Scientist: The target is vitellogenin-1 (vit-1) from Caenorhabditis elegans, with this sequence: SVCKVQKNQIRTFDDVLYNTPLTTCYSLIAKDCSEEPTFAVLSKKTEKNSEEMIIKVIRGEQEIVAQLQNEEIRVKVDGKKILSEDYSAHQIERLGESDIVIELPEGEVRFDGYTIKTQLPSYSRKNQLCGLCGNNDDESTNEFYTSDNTETKDIEEFHRSYLLKNEECE

The starting antibody Fv is: VH: EVQLVQSGAEVKKPGSSVKVSCKASGGTFSSYAISWVRQAPGQGLEWMGVIIPLFDKANYAQKFQGRVTITADESTSTAYMELSSLRSEDTAVYYCARGPSYRTTFDYWGQGTLVTVSS VL: NFMLTQPHSVSESPGKTVTISCTRSSGSIASNFVQWYQQRPGSAPTTVIYEDYQRPSGVPDRFSGSIDSSSNSASLTISGLKTEDEADYYCQSYDSSNHYWVFGGGTKLTVL

In silico complex, binder last:
């Protein structure tokens, strides 16, 4: 299953397409919401009116932050800039100058500054995922569960529940 | 501006427990790591453990395993550290400190909470 | 697991330069970032150097950090010493093998 975030739109793991204009605040894209969480994927816009994003992946105890700078992807692992020759030591693969894959425990995230693709095995999707990419339950008809696990048909309420708002972002 | 404000000083008897709070403001709470560090009188800094509230999962220094519990409440942006079976050598100032992940710098520190353990 | 060893104390006169060392006992000092914290008496620690060399906003440029792989150590250098620099200084780095933060033992800086 693949969730795609691009151009203020999200196509969920359950193939539901909706508009969600990300902000300069981080939003939770996908997270392992089991009793033993292993990863989270977050994203924000670089600027209010930009389609360019910054991605943050929390993987076990590691934080990976990536963004496009000067037409190249810049990667920090736990705050330390790393060069492309060191990517493999951190389970990151460079596919092109601006295109990377970050391994997850049971999948991967591909990112190029403008598109986030989160790919997970289909059988791992039963009610253990949360975030704007949905719960990956093979049901396209009831996909919007807020962060407190309440079903809603209000996309704005759904989006707000995964927004990590603070005083320095909008 | 990120700010970490801790609960007030406490006086405790041996064998009891203490729970210190650390309220964050002015920044994102859930995706940042909150560590607890203590400092006995005249001694250095000693890391106790950490939580990332988004994961609701804490890791502890081996020395404190079994006696310390670190939790977080996202709705109030508050982390807590509870230390049980208190001894006189647990008398210390307890600090919370924030960093972007388990493995990165502490960028902000709380003001400290003095816990005195005496009979 | 590794230790970070600092001199117990250093002293120097106002206007001069002091360097505080932080030696890692096993594994490479370059494996994880080194931070430096300043703690004035009665106060919480504050960060003066992070990510080996970087100064937070508000920290004067007379504070600098360095890494020496040949001696497996980090150093905090304070030039143009002022009496307000009198404090305890701690280095810190992450132990990836044991999943916890290691602090150095601390160095008391006296400005005479």
């Amino acid at each position: 299953s693949v969730c795609k975030v691009q151009k203020n739109q999200i196509r969920t793991f359950d193939d539901v397409l909706y508009n969600t204009p990300l902000t300069t605040c981080y939003s939770l894209i996908a997270k392992d919401c089991s009793e033993e969480p292993t990863f989270a994927v977050l994203s924000k816009k670089t600027e209010k009116n930009s389609e360019e994003m910054i991605i943050k992946v929390i993987r076990g105890e590691q934080e990976i932050v990536a963004q496009l700078q000067n037409e190249e992807i810049r990667v920090k692992v736990d705050g330390k800039k790393i060069l492309s020759e060191d990517y493999s030591a951190h389970q990151i693969e460079r596919l092109g100058e601006s295109d990377i894959v970050i391994e997850l425990p049971e999948g991967e995230v591909r990112f190029d500054g403008y598109t986030i693709k989160t790919q997970l095995p289909s059988y791992s999707r039963k009610n253990q995922l949360c975030g704007l990419c949905g719960n990956n339950d093979d049901e396209s008809t009831n996909e919007f569960y807020t962060s407190d696990n309440t079903e809603t048909k209000d996309i704005e309420e759904f989006h707000r529940s995964y927004l990590l708002k603070n005083e320095e972002c909008e | 501006e990120v700010q970490l404000v801790q609960s007030g000083a406490e006086v405790k008897k041996p064998g009891s427990s203490v729970k210190v709070s650390c309220k964050a403001s002015g920044g994102t709470f859930s995706s940042y790591a909150i560590s607890w560090v203590r400092q006995a009188p005249g001694q250095g800094l000693e890391w106790m453990g950490v939580i990332i509230p988004l994961f609701d999962k804490a890791n502890y220094a081996q020395k404190f395993q079994g006696r310390v519990t670190i939790t977080a409440d996202e709705s109030t942006s508050t982390a807590y550290m509870e230390l049980s079976s208190l001894r006189s050598e647990d008398t210390a100032v307890y600090y919370c400190a924030r960093g972007p992940s388990y493995r990165t710098t502490f960028d902000y520190w709380g003001q400290g909470t003095l816990v005195t353990v005496s009979s | 697991n590794f230790m970070l060893t600092q001199p117990h104390s250093v002293s120097e006169s106002p206007g001069k330069t002091v360097t505080i060392s932080c030696t890692r006992s096993s594994g490479s000092i370059a494996s994880n970032f080194v931070q430096w914290y300043q703690q004035r008496p009665g106060s919480a620690p504050t960060t003066v150097i992070y990510e080996d060399y970087q100064r937070p906003s508000g920290v004067p440029d007379r504070f600098s950090g360095s890494i020496d792989s040949s001696s497996n150590s980090a150093s905090l250098t304070i030039s143009g010493l002022k009496t307000e620099d009198e404090a305890d200084y701690y280095c810190q780095s992450y132990d990836s093998s044991n999943h916890y933060w290691v602090f150095g033992g601390g160095t008391k800086l006296t400005v005479l």

Colleague: Every structure and binding outcome we discuss is computed rather than measured.

Scientist: Numbering each chain sequentially, with H: for heavy, L: for light and no prefix for the target, what does H:L54M + H:R103Y + L:F33T + L:E51D do?

Colleague: The predicted effect is neutral: it fares as poorly as the start, which remains the parent. Neither can be placed reliably on the target, so there are no contacts to compare.

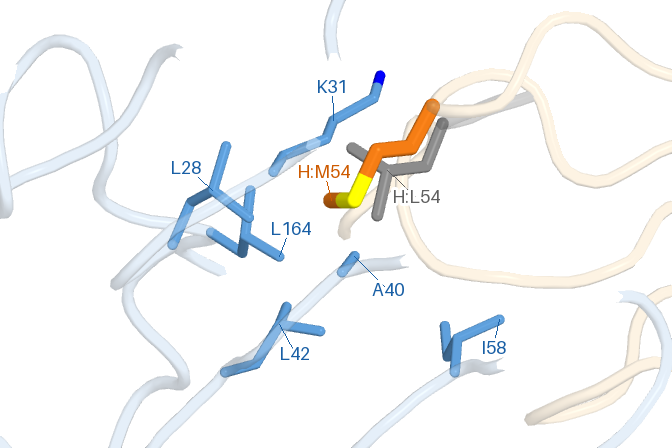
H:L54M is shown with the old side chain in gray, the new one in orange, and target residues including L28, K31 and L42 in blue. Dashes in these pictures mark polar contacts in a single prediction; the text goes by what most predictions agree on, which may be fewer bonds.

Scientist: What about two glutamates, H:L54E + L:F33E?

Colleague: That is predicted to bind just as poorly, and the parent stays. Adding negative charge to CDR-H2 and CDR-L1 still gives no dependable binding mode.

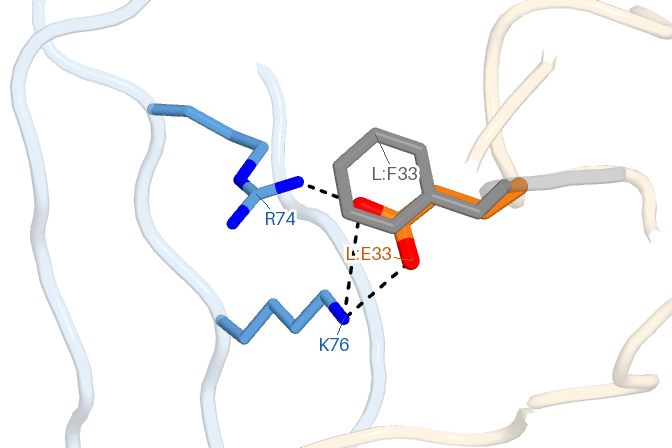
L:F33E appears with target R74 and K76, the parent overlaid on the mutant's pose.

Scientist: And H:L54I + H:D56G + H:P100R + H:T104S?

Colleague: This mutant is predicted to bind far better and becomes the parent. A defined interface now appears. In CDR-H2, H:I54 rests against the hydrophobic L28, and its backbone hydrogen-bonds to K31. In CDR-H3, H:R100 lies against E63 and G79, and H:S104 against D78. H:G56 makes no lasting contact.

Arginine plausibly suits this acidic patch, and removing proline may let the loop change shape, but no single change can take the credit.

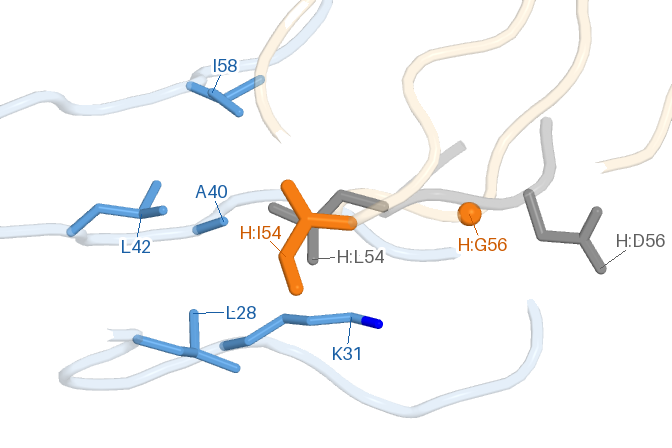
H:L54I and H:D56G are shown with target L28, K31, A40, L42 and I58.

Scientist: How does H:S101K fare?

Colleague: It is predicted to destabilize the complex severely, so it is dropped. H:S101 hydrogen-bonds to D78 and the backbone of E61 while touching Q62. With lysine, the antibody has no reliable placement. Despite the nearby acids, a long charged side chain probably cannot fit where serine makes short polar contacts.

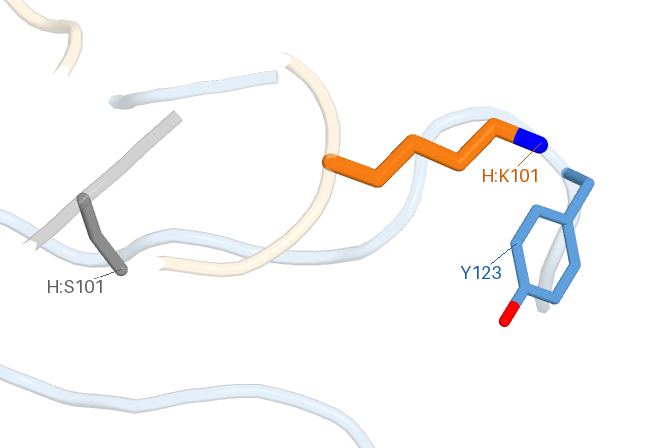
H:S101K appears with target Y123, the parent overlaid on the mutant's pose.

Scientist: What does H:S31T do in CDR-H1?

Colleague: The predicted effect is positive, and this becomes the parent. Threonine keeps serine's hydrogen bond to K56 and adds packing against L42, K56 and I58. Its extra methyl group seems to reach nonpolar surface without sacrificing the hydroxyl. Elsewhere, the H:G27 backbone gains hydrogen bonds to N166 and E168, and H:T28 meets Y26, though H:I52 leaves I58.

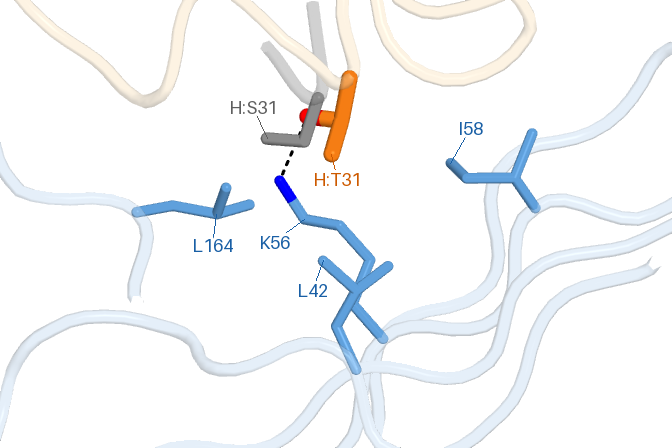
H:S31T is shown with target L42, K56, I58 and L164.

Scientist: What happens with H:T28I + H:R100P + H:S104T?

Colleague: It is computed to be highly unfavorable, and the parent stands. In the parent, H:T28 touches Y26 and L164, H:S104 touches D78, and H:R100 lies along E63, D78 and G79, forming a salt bridge with E63. The mutant has no well-defined binding mode. Proline cannot make that salt bridge, which is a plausible cause, though the other changes may contribute.

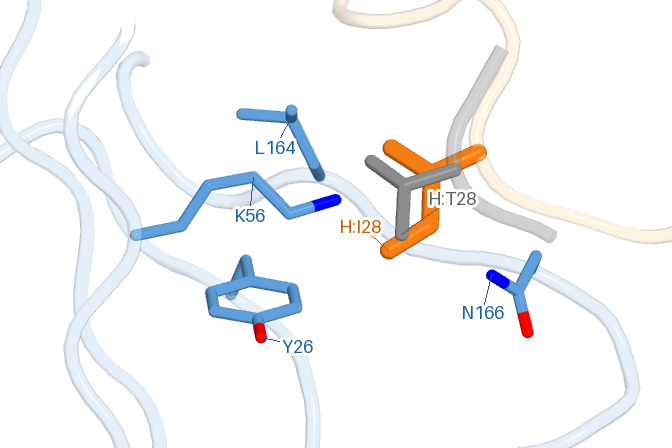
H:T28I is shown with target Y26, K56, L164 and N166.

Scientist: And H:T28F + L:H99N?

Colleague: Predicted binding is about the same, so neither change is kept. H:F28 retains the contacts with Y26 and L164 and adds L42, while L:N99 only grazes E61, to which histidine hydrogen-bonds. CDR-H3 gains hydrogen bonds to the backbone of G60 and E61, but H:G27 loses its bonds to N166 and E168, and H:S30 leaves L164. The gains and losses may cancel.

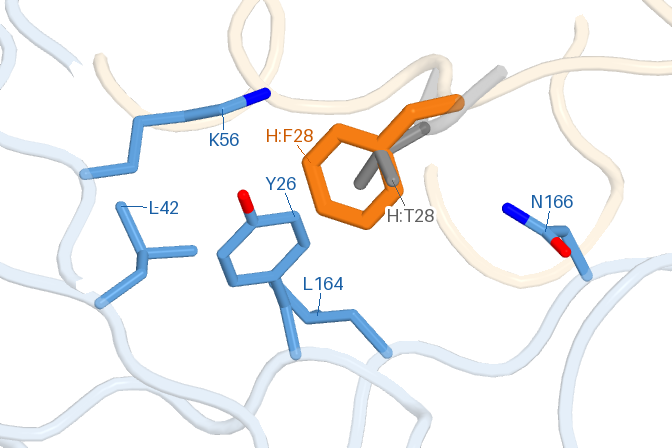
H:T28F is shown with target Y26, L42, K56, L164 and N166.

Scientist: What about H:S101N + H:S104T?

Colleague: The predicted effect is strongly negative, and the pair is discarded. H:N101 hydrogen-bonds to the backbone of E61 and Q62 but lacks serine's bond to D78. H:T104 touches D78 just as serine does. Elsewhere, H:R100 loses its packing against E63, and H:T28 loses Y26. Two larger side chains might displace CDR-H3, but these contacts do not clearly explain so large a drop.

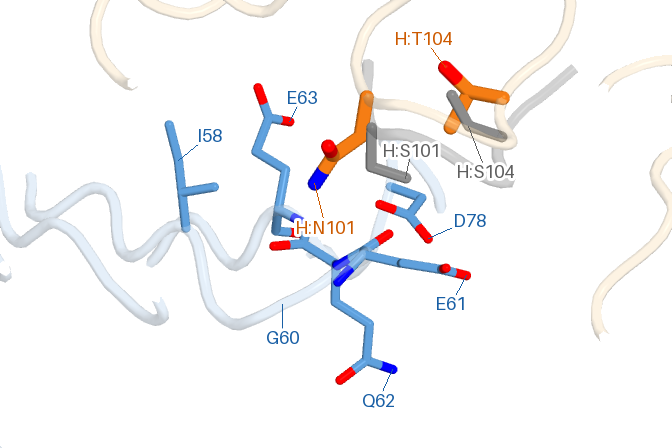
H:S101N and H:S104T are shown with target residues including E61, Q62, E63 and D78.

Scientist: How does H:T31N + H:R100V + H:S104T compare?

Colleague: It is predicted to bind far worse than the parent, which stays. The antibody no longer settles into a trustworthy position. Asparagine is more polar than the threonine nestled against L42 and I58, valine cannot form arginine's salt bridge with E63, and H:T104 adds bulk where serine meets D78. Any of these could matter.

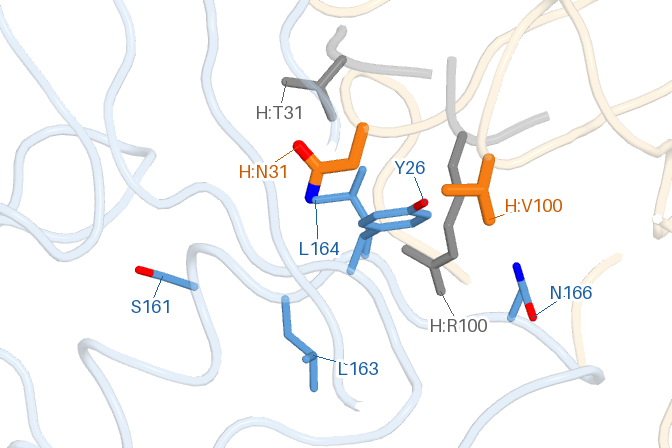
H:R100V and H:T31N appear with target residues including Y26, L164 and N166, the parent overlaid on the mutant's pose.

Scientist: And H:T28Y + H:S101N?

Colleague: This is computed to be roughly neutral, leaving the parent in place. H:Y28 keeps the Y26 and L164 contacts, reaches N166 and hydrogen-bonds to the Y26 backbone. H:N101 sits against E61 and Q62, trading serine's hydrogen bonds for one to the Q62 backbone. H:G27 loses its bonds to N166 and E168.

Asparagine at H:101 is therefore tolerable here. Either H:S104T drives the loss in the earlier H:S101N pair, or tyrosine compensates in this one.

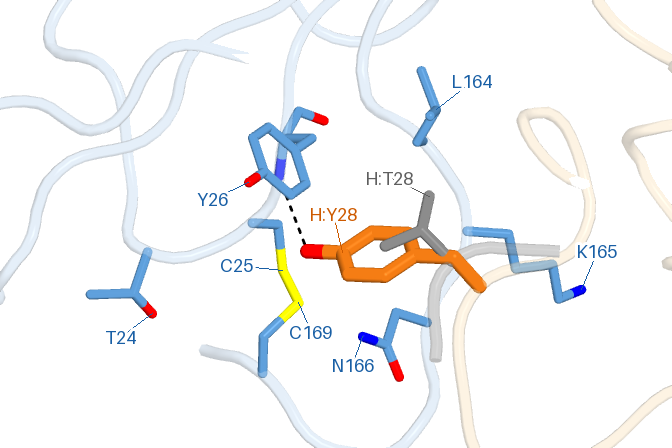
H:T28Y is shown with target residues including Y26, L164, K165 and N166.

Scientist: What does H:T31I + H:G99S + H:S101N + L:N32D do?

Colleague: It is predicted to stabilize the complex, and all four changes pass into the new parent. The antibody shifts on the target. H:I31, lacking a hydroxyl, gives up the K56 hydrogen bond and the L42 and I58 contacts to lean on the aromatic Y26. H:N101 rests against D78 without serine's hydrogen bonds. Neither H:99 nor L:32 has a persistent target contact before or after.

Meanwhile, H:I52 regains I58, H:F55 gains T38, H:T28 moves from Y26 to N166, and H:G27 loses its bonds to N166 and E168. The benefit may come from better seating of the hydrophobic CDR-H2, but it cannot be assigned to one change.

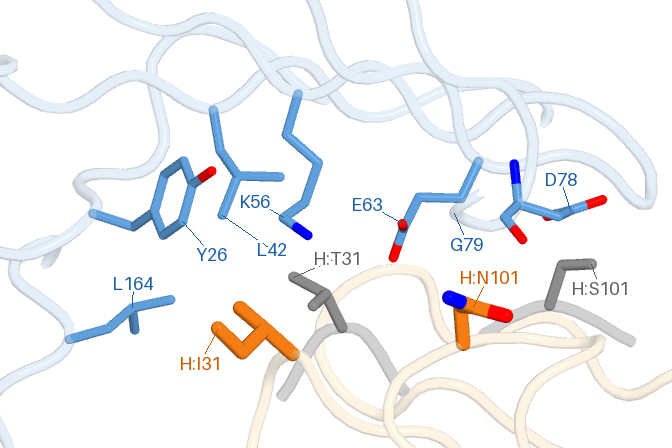
H:T31I and H:S101N are shown with target residues including Y26, L42, K56 and D78.

Scientist: What about H:G27Y + H:T28L?

Colleague: That pair is predicted to destabilize the complex greatly and is not kept. H:L28 still touches N166 but cannot supply threonine's hydrogen bond. H:Y27 merely brushes N166, gaining nothing over glycine. H:I52 loses I58 and H:I54 loses L42, although H:R100 regains E63 and G79. Replacing the flexible glycine may distort CDR-H1 and unseat the neighboring loop, though the lost hydrogen bond could also count.

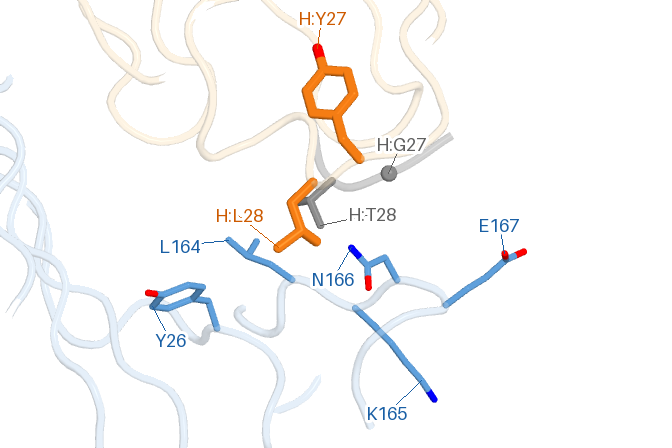
H:T28L and H:G27Y are shown with target Y26, L164, K165, N166 and E167.

Scientist: And H:I31T + H:R100P + L:F33Y?

Colleague: The mutant is computed to be very unfavorable, so the parent holds. The antibody shifts again. H:T31 exchanges Y26 for L42, I58 and the K56 hydrogen bond, and L:Y33 bonds to K80 where phenylalanine has no stable contact. However, H:T28 loses N166 and H:I52 loses I58. Arginine and proline at H:100 both only skim E63, so direct contacts explain little. Proline's constraint on the loop backbone is one possible cause.

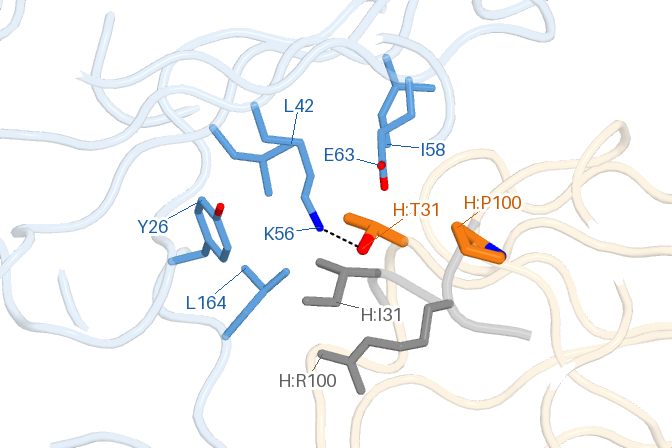
H:I31T and H:R100P are shown with target residues including Y26, L42, K56, I58 and E63.

Scientist: What does H:T28Y do alone?

Colleague: It makes no appreciable difference to predicted binding, and threonine stays. Tyrosine swaps the hydrogen bond to N166 for one to the Y26 backbone and spreads over Y26, L164 and N166. Some contacts appear elsewhere, including H:I31 with K56, while H:Y102 loses D78. There seems to be room for a ring here, but no net reward.

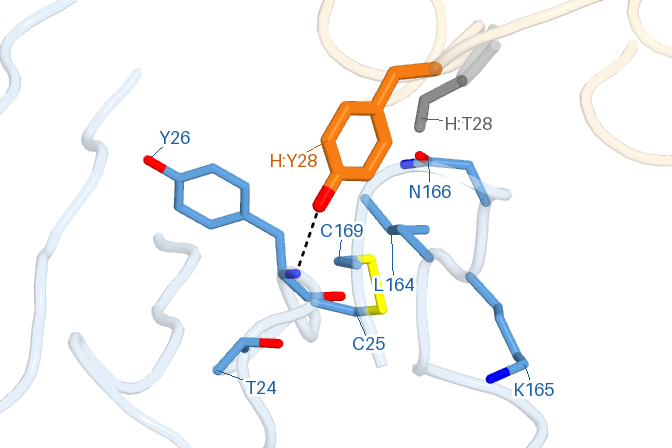
H:T28Y is shown with target residues including C25, Y26, L164 and N166.

Scientist: Which design is best overall?

Colleague: The current parent, which differs from the start by H:S31I + H:L54I + H:D56G + H:G99S + H:P100R + H:S101N + H:T104S + L:N32D. It is predicted to bind far better than the start, with moderate confidence in the modelled interface.

Its sequence is: VH: EVQLVQSGAEVKKPGSSVKVSCKASGGTFSIYAISWVRQAPGQGLEWMGVIIPIFGKANYAQKFQGRVTITADESTSTAYMELSSLRSEDTAVYYCARSRNYRSTFDYWGQGTLVTVSS VL: NFMLTQPHSVSESPGKTVTISCTRSSGSIASDFVQWYQQRPGSAPTTVIYEDYQRPSGVPDRFSGSIDSSSNSASLTISGLKTEDEADYYCQSYDSSNHYWVFGGGTKLTVL

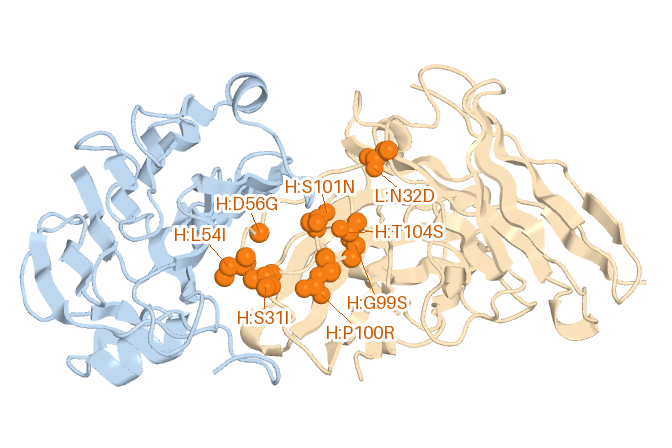
The whole final complex is shown with the target in pale blue, the binder in pale orange, and side chains that differ from the start as orange spheres.

Scientist: So what does this target want from a binder?

Colleague: The predictions favor an interface carried mostly by the heavy chain. CDR-H2 supplies hydrophobic side chains: H:I52 on I58, H:I54 on L28 and L42, and H:F55 across P37, T38, F39 and I58. In CDR-H1, H:S30 meets L164, and H:31 seems to prefer a branched side chain. Threonine beats serine on its own, and isoleucine against Y26 belongs to the best combination. H:T28 hydrogen-bonds to N166, and aromatic replacements bring no clear predicted gain.

CDR-H3 faces an acidic patch, with H:N101, H:Y102 and H:R103 around D78, while H:Y102, H:N59 and L:H99 meet E61. Here the predictions favor compact polar residues, serine or asparagine at H:101 and serine at H:104, along with arginine at H:100, even though its final contact is faint.

The clearest thing to avoid is lysine at H:101. The predictions also weigh against proline or valine at H:100, threonine at H:104, and H:G27Y + H:T28L, though that evidence comes only from combined changes.